Engineer: The target is the molybdopterin synthase sulfur carrier subunit from Nitrososphaerota: MNQIKFFGNICNHNDKNNFSVDLANLSINQMLEILNTEYNVEQSILDKNNILIAINNVEISVLNNHDTIINSGDEISIISISHGG

The starting binder is a nanobody: QVQLQESGGGLVQPGGSLRLSCAASGSTSSIYVMGWYRQVPGKERELVATISLRGSTYFADSARGRFTISRGNAKNTVYLQMNNLKPEDTAVYYCWSYERGPRSGNTWGQGTQVTVSS

Predicted structure:
Amino acid sequence: MNQIKFFGNICNHNDKNNFSVDLANLSINQMLEILNTEYNVEQSILDKNNILIAINNVEISVLNNHDTIINSGDEISIISISHGG
Amino acid sequence: QVQLQESGGGLVQPGGSLRLSCAASGSTSSIYVMGWYRQVPGKERELVATISLRGSTYFADSARGRFTISRGNAKNTVYLQMNNLKPEDTAVYYCWSYERGPRSGNTWGQGTQVTVSS
């Protein structure tokens, strides 16, 4: 079981900024598809240019980027980035 | 629930080929992605290849160029064609699926042994 935490103006279809879901063995790319299709998070919000993603507070750019595999128990943070303040 | 049954493993000489099959049964309409992992004793399972409902594939570096993955006509069966096999491909190969919906989650087969030896 994994915890998803949204930061900034991102929420799932239940207007929650965190929830539990089993994402073990999916890549980050596959997680984003699940969030879009099963949890009604708009695909434009999940675009890699609009968010930062961390697993257990480690940004995926330090890991294997969007090919990083999620493990059971991982906490995933998805952080909205404001463009050109 | 989804159940997965592998077949096609066995003993093969280096440079040989094997075709693994995985048949899914049960609530198969919920399957989002299927694929193959392998495990050498004393090591963690490692990804080999995956295939999505729409046919998109992904391969680990060790498999790219030598292995292909496909779905059967009914899309409840996945095949791993392994060519130019090497001794380092020796492992237990597990079929894997991820199901979406209210009970999103992982399903694993029982594994099939692949041995590449002279």

Where do they meet?

Analyst: At the target's Asp22 to Leu26 loop and a helix bearing Gln30, Glu33, Ile34 and Glu38. Binder CDR1 meets the helix, while CDR3 reaches both. Numbering is sequential along each chain, not an antibody scheme. All structures and outcomes here are predictions, with no experiments behind them.

Engineer: How does p.Ser104Tyr, in CDR3, rate as a modification to binding?

Analyst: Beneficial, with a large predicted gain. Both side chains only graze target Asp22, so local contacts don't explain it. The pose shifts: binder Val33 now packs against target Leu26 and Gln30, and binder Ser52 hydrogen-bonds to target Glu33. Binder Trp96 leaves target Leu26, and binder Asn106 loses its bonds to target Ala24 and Asn25. This variant becomes the working design.

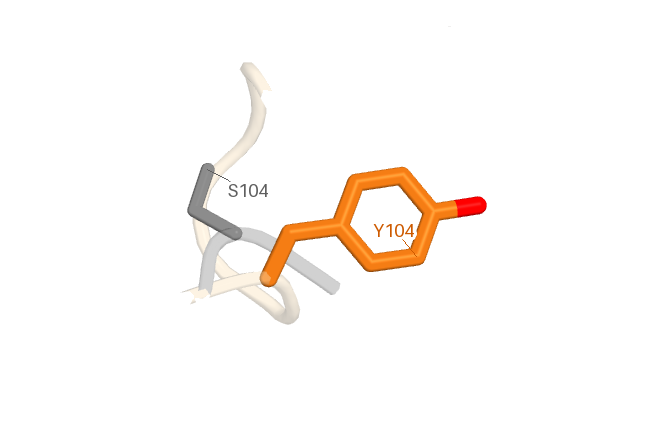
The p.Ser104Tyr site, with the old side chain gray and the new one orange; target residues, when drawn in close-ups, are blue. Here and below, any dashes link polar atoms that lie close in one sampled model; a bond that most other predictions lack is treated as absent in the text.

Engineer: Quick check on p.Trp96Phe with p.Tyr104Phe, both in CDR3: gain, loss, or wash?

Analyst: A large predicted loss. Binder Trp96 rests against target Asn25, and binder Tyr104 brushes target Asp22. With a smaller ring at one position and no hydroxyl at the other, the variant has no reliable pose. Neither substitution can be blamed alone, and both are dropped.

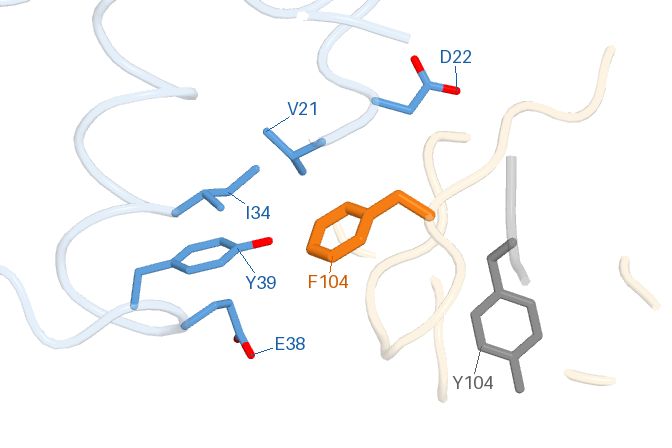
The p.Tyr104Phe site with target Val21, Asp22, Ile34, Glu38 and Tyr39.

Engineer: Is p.Arg54Thr, in CDR2, positive, negative, or null for affinity?

Analyst: Negative, as modelled. Binder Arg54 lies against target Glu33 and hydrogen-bonds to target Asn36, whereas threonine holds no steady contact, probably for lack of reach. New contacts appear elsewhere, but binder Val33 loses its packing and binder Thr50 its bond to target Gln30. Arginine stays.

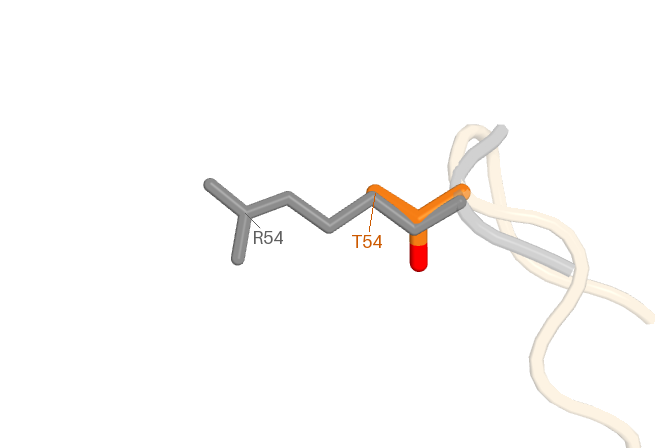
A close-up of p.Arg54Thr.

Engineer: How would you rate p.Tyr58Phe, in CDR2?

Analyst: Harmful, by a wide computed margin. Binder Tyr58 packs against target Ile69, and with phenylalanine the binder cannot be placed confidently. That suggests the hydroxyl matters, although no hydrogen bond is seen that would explain why. Tyrosine stays.

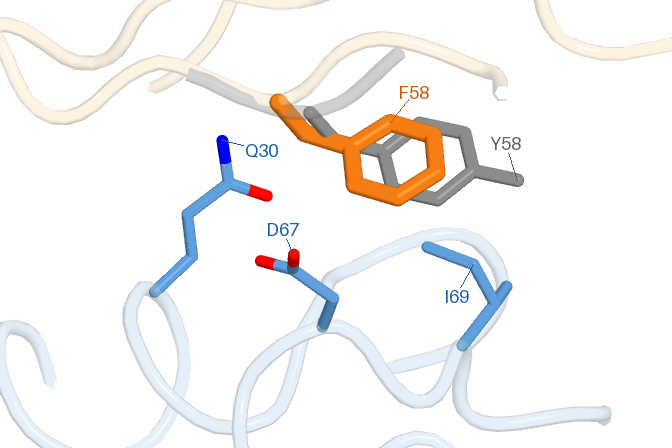
The p.Tyr58Phe site with target Gln30, Asp67 and Ile69.

Engineer: Take p.Val33Asn in CDR1 with p.Tyr98Leu in CDR3. Gain, loss, or wash?

Analyst: A heavy loss is predicted. Binder Val33 sits against target Leu26 and Gln30, while binder Tyr98 touches that leucine and bonds to the target's Asp22 backbone. The variant yields no dependable pose. A polar amide may suit the packing poorly, and leucine's side chain cannot hydrogen-bond, but these effects aren't separated. Neither is kept.

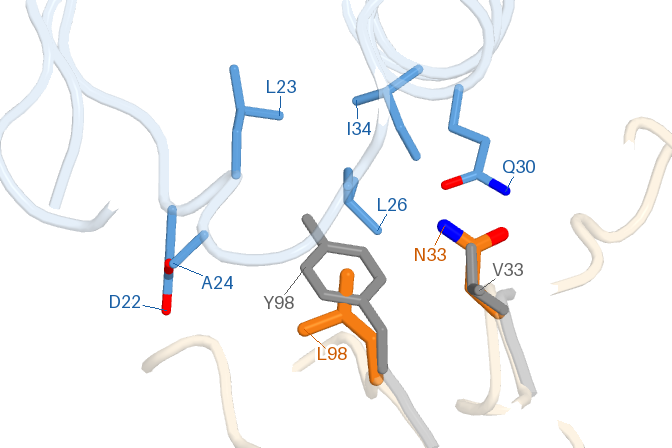
Substitutions p.Val33Asn and p.Tyr98Leu with target residues including Asp22, Leu26 and Gln30.

Engineer: Positive, negative, or null for p.Ser56Lys, in CDR2?

Analyst: Strongly negative for predicted affinity. Binder Ser56 hydrogen-bonds through its backbone to target Gln30, and lysine leaves the pose uncertain. A positive charge might seem welcome near target Glu33, but the long side chain may not fit. It is discarded.

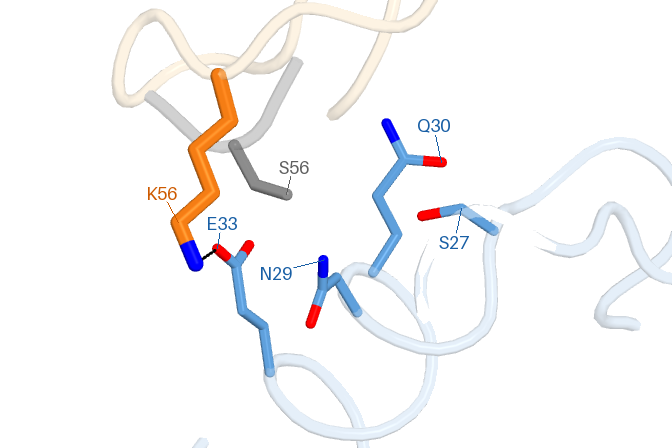
The p.Ser56Lys site with target Ser27, Asn29, Gln30 and Glu33.

Engineer: Rate p.Tyr32Arg in CDR1 together with p.Ser56Thr in CDR2.

Analyst: Beneficial, the prediction says. Binder Tyr32 contacts target Glu33 and Ile34; arginine keeps Ile34, gives up Glu33 and forms a salt bridge with target Glu38. Binder Thr56 retains the backbone bond, adds packing against target Asn29 and Gln30, and hydrogen-bonds to Glu33. Both plausibly suit this acidic helix, so neither gets sole credit. Both enter the working design.

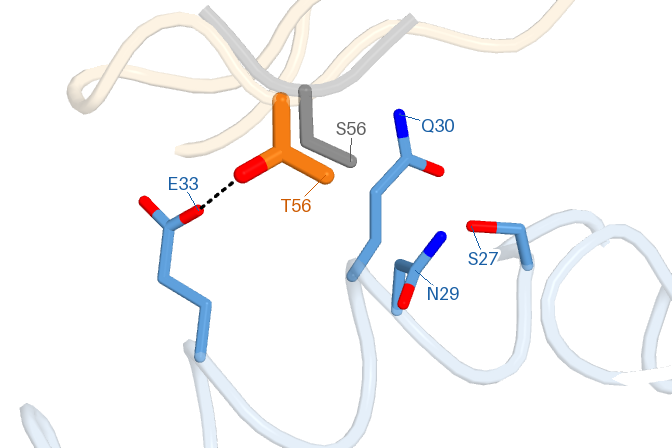
The p.Ser56Thr site with target Ser27, Asn29, Gln30 and Glu33.

Engineer: Quick check on p.Tyr98His, in CDR3: gain, loss, or wash?

Analyst: A predicted gain. Histidine keeps the bond to the target's Asp22 backbone and the contact with target Leu26, but lets go of Ile34. Binder Arg32 now also bonds to that backbone, though it packs less against target Glu38, and binder Val33 regains target Gln30. The smaller polar ring may leave room for the arginine. Histidine is carried forward.

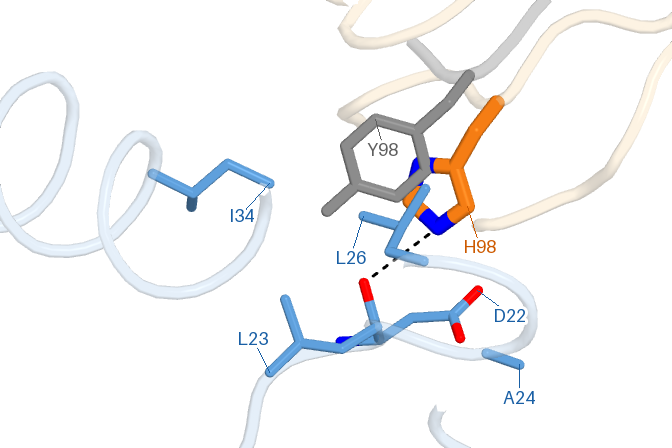
The p.Tyr98His site with target Asp22, Leu23, Ala24, Leu26 and Ile34.

Engineer: Is p.Ser52Asn, in CDR2, positive, negative, or null?

Analyst: Sharply negative, as computed. Binder Ser52 hydrogen-bonds to target Glu33, and no convincing pose emerges with asparagine. An amide can donate such a bond too, so size or geometry is the likelier problem. Serine stays.

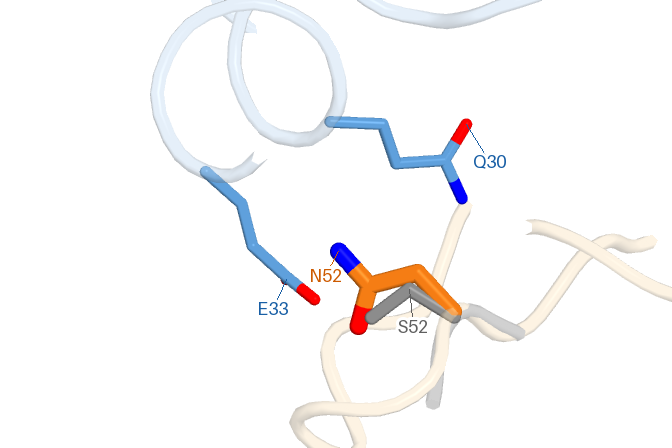
The p.Ser52Asn site with target Gln30 and Glu33.

Engineer: How do p.Arg32Val in CDR1 and p.Leu53Tyr in CDR2 rate together?

Analyst: Very harmful to predicted binding. Binder Arg32 links target Asp22, Ile34 and Glu38, while binder Leu53 only skims target Glu33. The variant has no trustworthy placement. Valine cannot form the salt bridge and tyrosine adds bulk, so either could be responsible. Both are rejected.

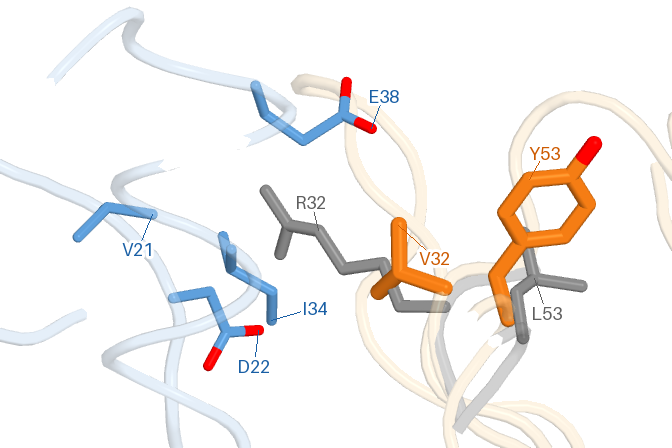
Substitutions p.Arg32Val and p.Leu53Tyr with target Val21, Asp22, Ile34 and Glu38.

Engineer: Gain, loss, or wash for p.Gly101Thr, in CDR3?

Analyst: A wash is expected. Neither residue makes lasting contact with the target, which probably explains the tolerance. The working design keeps glycine.

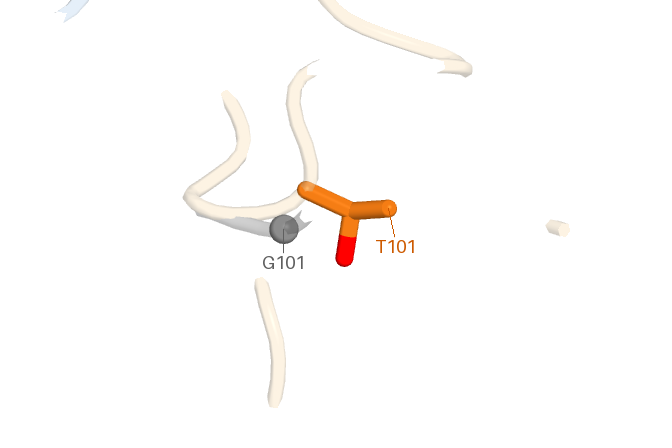
A close-up of p.Gly101Thr.

Engineer: Rate p.Trp96Ser, in CDR3, as positive, negative, or null.

Analyst: Negative, with a large predicted drop. Tryptophan's broad ring lies against target Asn25; serine makes no stable contact, and the binder adopts a different pose. The ring may help set the binder's orientation, and it stays.

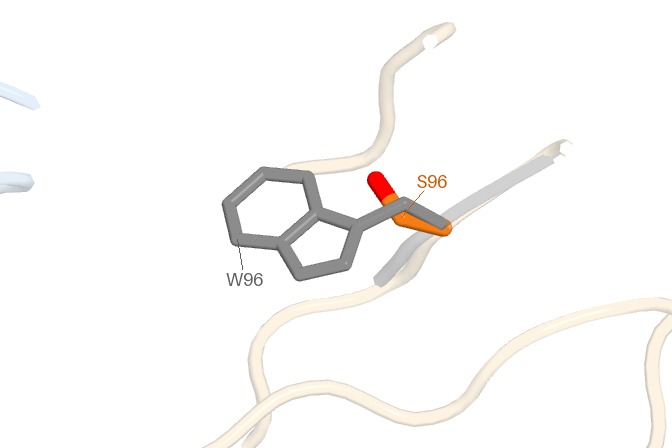
A close-up of p.Trp96Ser.

Engineer: Quick check on the CDR3 reversion p.Tyr104Ser: gain, loss, or wash?

Analyst: A computed wash. Binder Tyr104 now packs against target Met1 and Asp22, yet serine gives up that packing at little cost. The substitutions adopted since may hold the pose without it, so a residue's value can depend on its background. Tyrosine remains.

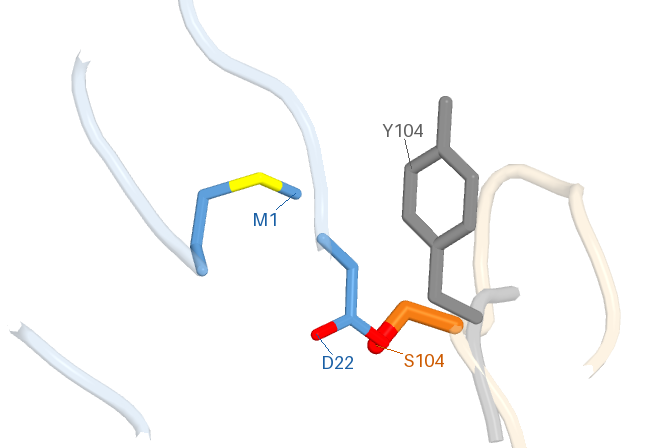
The p.Tyr104Ser site with target Met1 and Asp22.

Engineer: Is p.Ile51Leu, in CDR2, positive, negative, or null?

Analyst: Null for predicted affinity. Either isomer only brushes target Gln30, so this position probably contributes little directly. Binder His98 picks up packing against target Asp22 without clear benefit. Isoleucine stays.

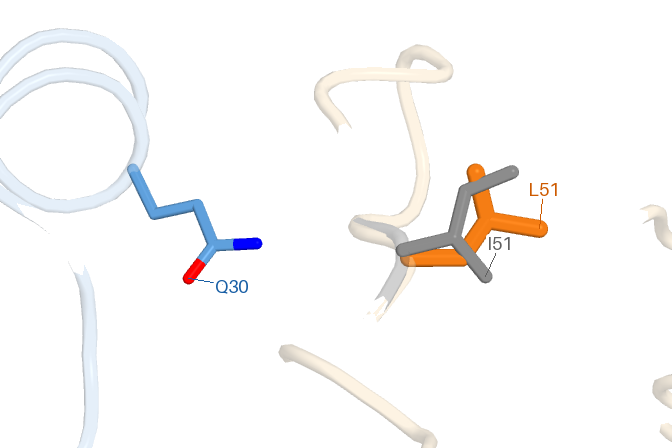
The p.Ile51Leu site with target Gln30.

Engineer: How does p.Thr57Gln, in CDR2, rate?

Analyst: Neutral, as modelled. Threonine has only glancing contact with target Gln30, and the longer glutamine finds nothing more. It isn't adopted.

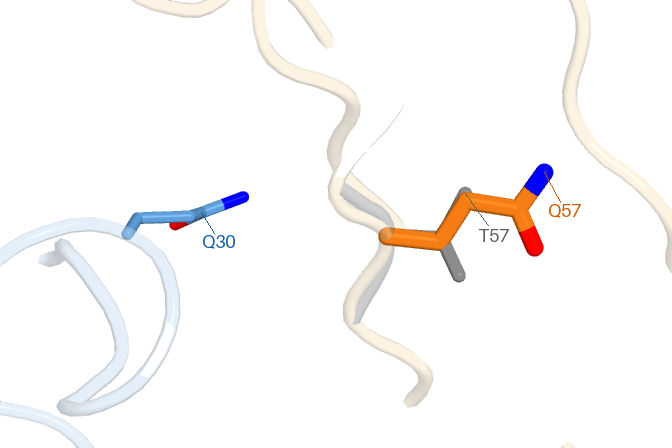
The p.Thr57Gln site with target Gln30.

Engineer: Gain, loss, or wash for p.Val33Ile, in CDR1?

Analyst: A large predicted loss. Isoleucine meets target Leu26 and Gln30 as valine does, and binder His98 adds packing against target Asp22, so the contacts don't explain it. Perhaps the space is too tight for an extra carbon. Valine stays.

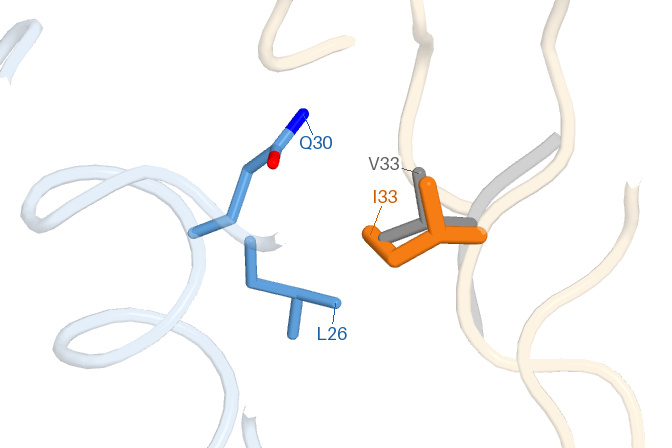
The p.Val33Ile site with target Leu26 and Gln30.

Engineer: Which design is best overall?

Analyst: The one carrying p.Tyr32Arg, p.Ser56Thr, p.Tyr98His and p.Ser104Tyr, with a confidently modelled interface and far better predicted binding than the start: QVQLQESGGGLVQPGGSLRLSCAASGSTSSIRVMGWYRQVPGKERELVATISLRGTTYFADSARGRFTISRGNAKNTVYLQMNNLKPEDTAVYYCWSHERGPRYGNTWGQGTQVTVSS

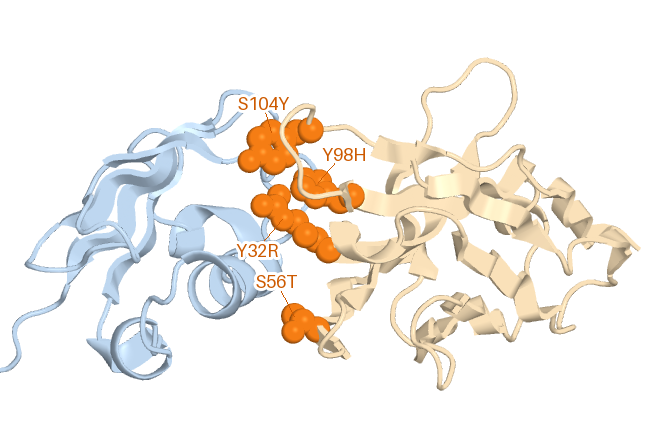
The whole final complex, with the target pale blue, the binder pale orange and side chains that differ from the start as orange spheres.

Engineer: What does this target want from a binder?

Analyst: Along its acidic helix, the predictions favor arginines and small hydroxyl residues. Binder Arg32 and Arg100 form salt bridges with target Glu38, and binder Arg54 lies along target Glu33 and Thr37. Binder Thr50, Ser52 and Thr56 supply hydrogen bonds to target Gln30 or Glu33.

At the target's loop, they favor compact Val33 and polar His98 on the binder against target Leu26, with binder Trp96 and framework Tyr37 at target Asn25. Binder Tyr58 and framework Leu47 cover target Ile69, and framework Arg64 pairs with target Asp67, though no variant probes the framework.

Binder positions 51, 57 and 101 tolerate the substitutions tried, as does 104 in the final background. The predictions argue against lysine at 56, even modest enlargement at 33 or 52, shortening Arg54 or Trp96, and removing the hydroxyl of Tyr58.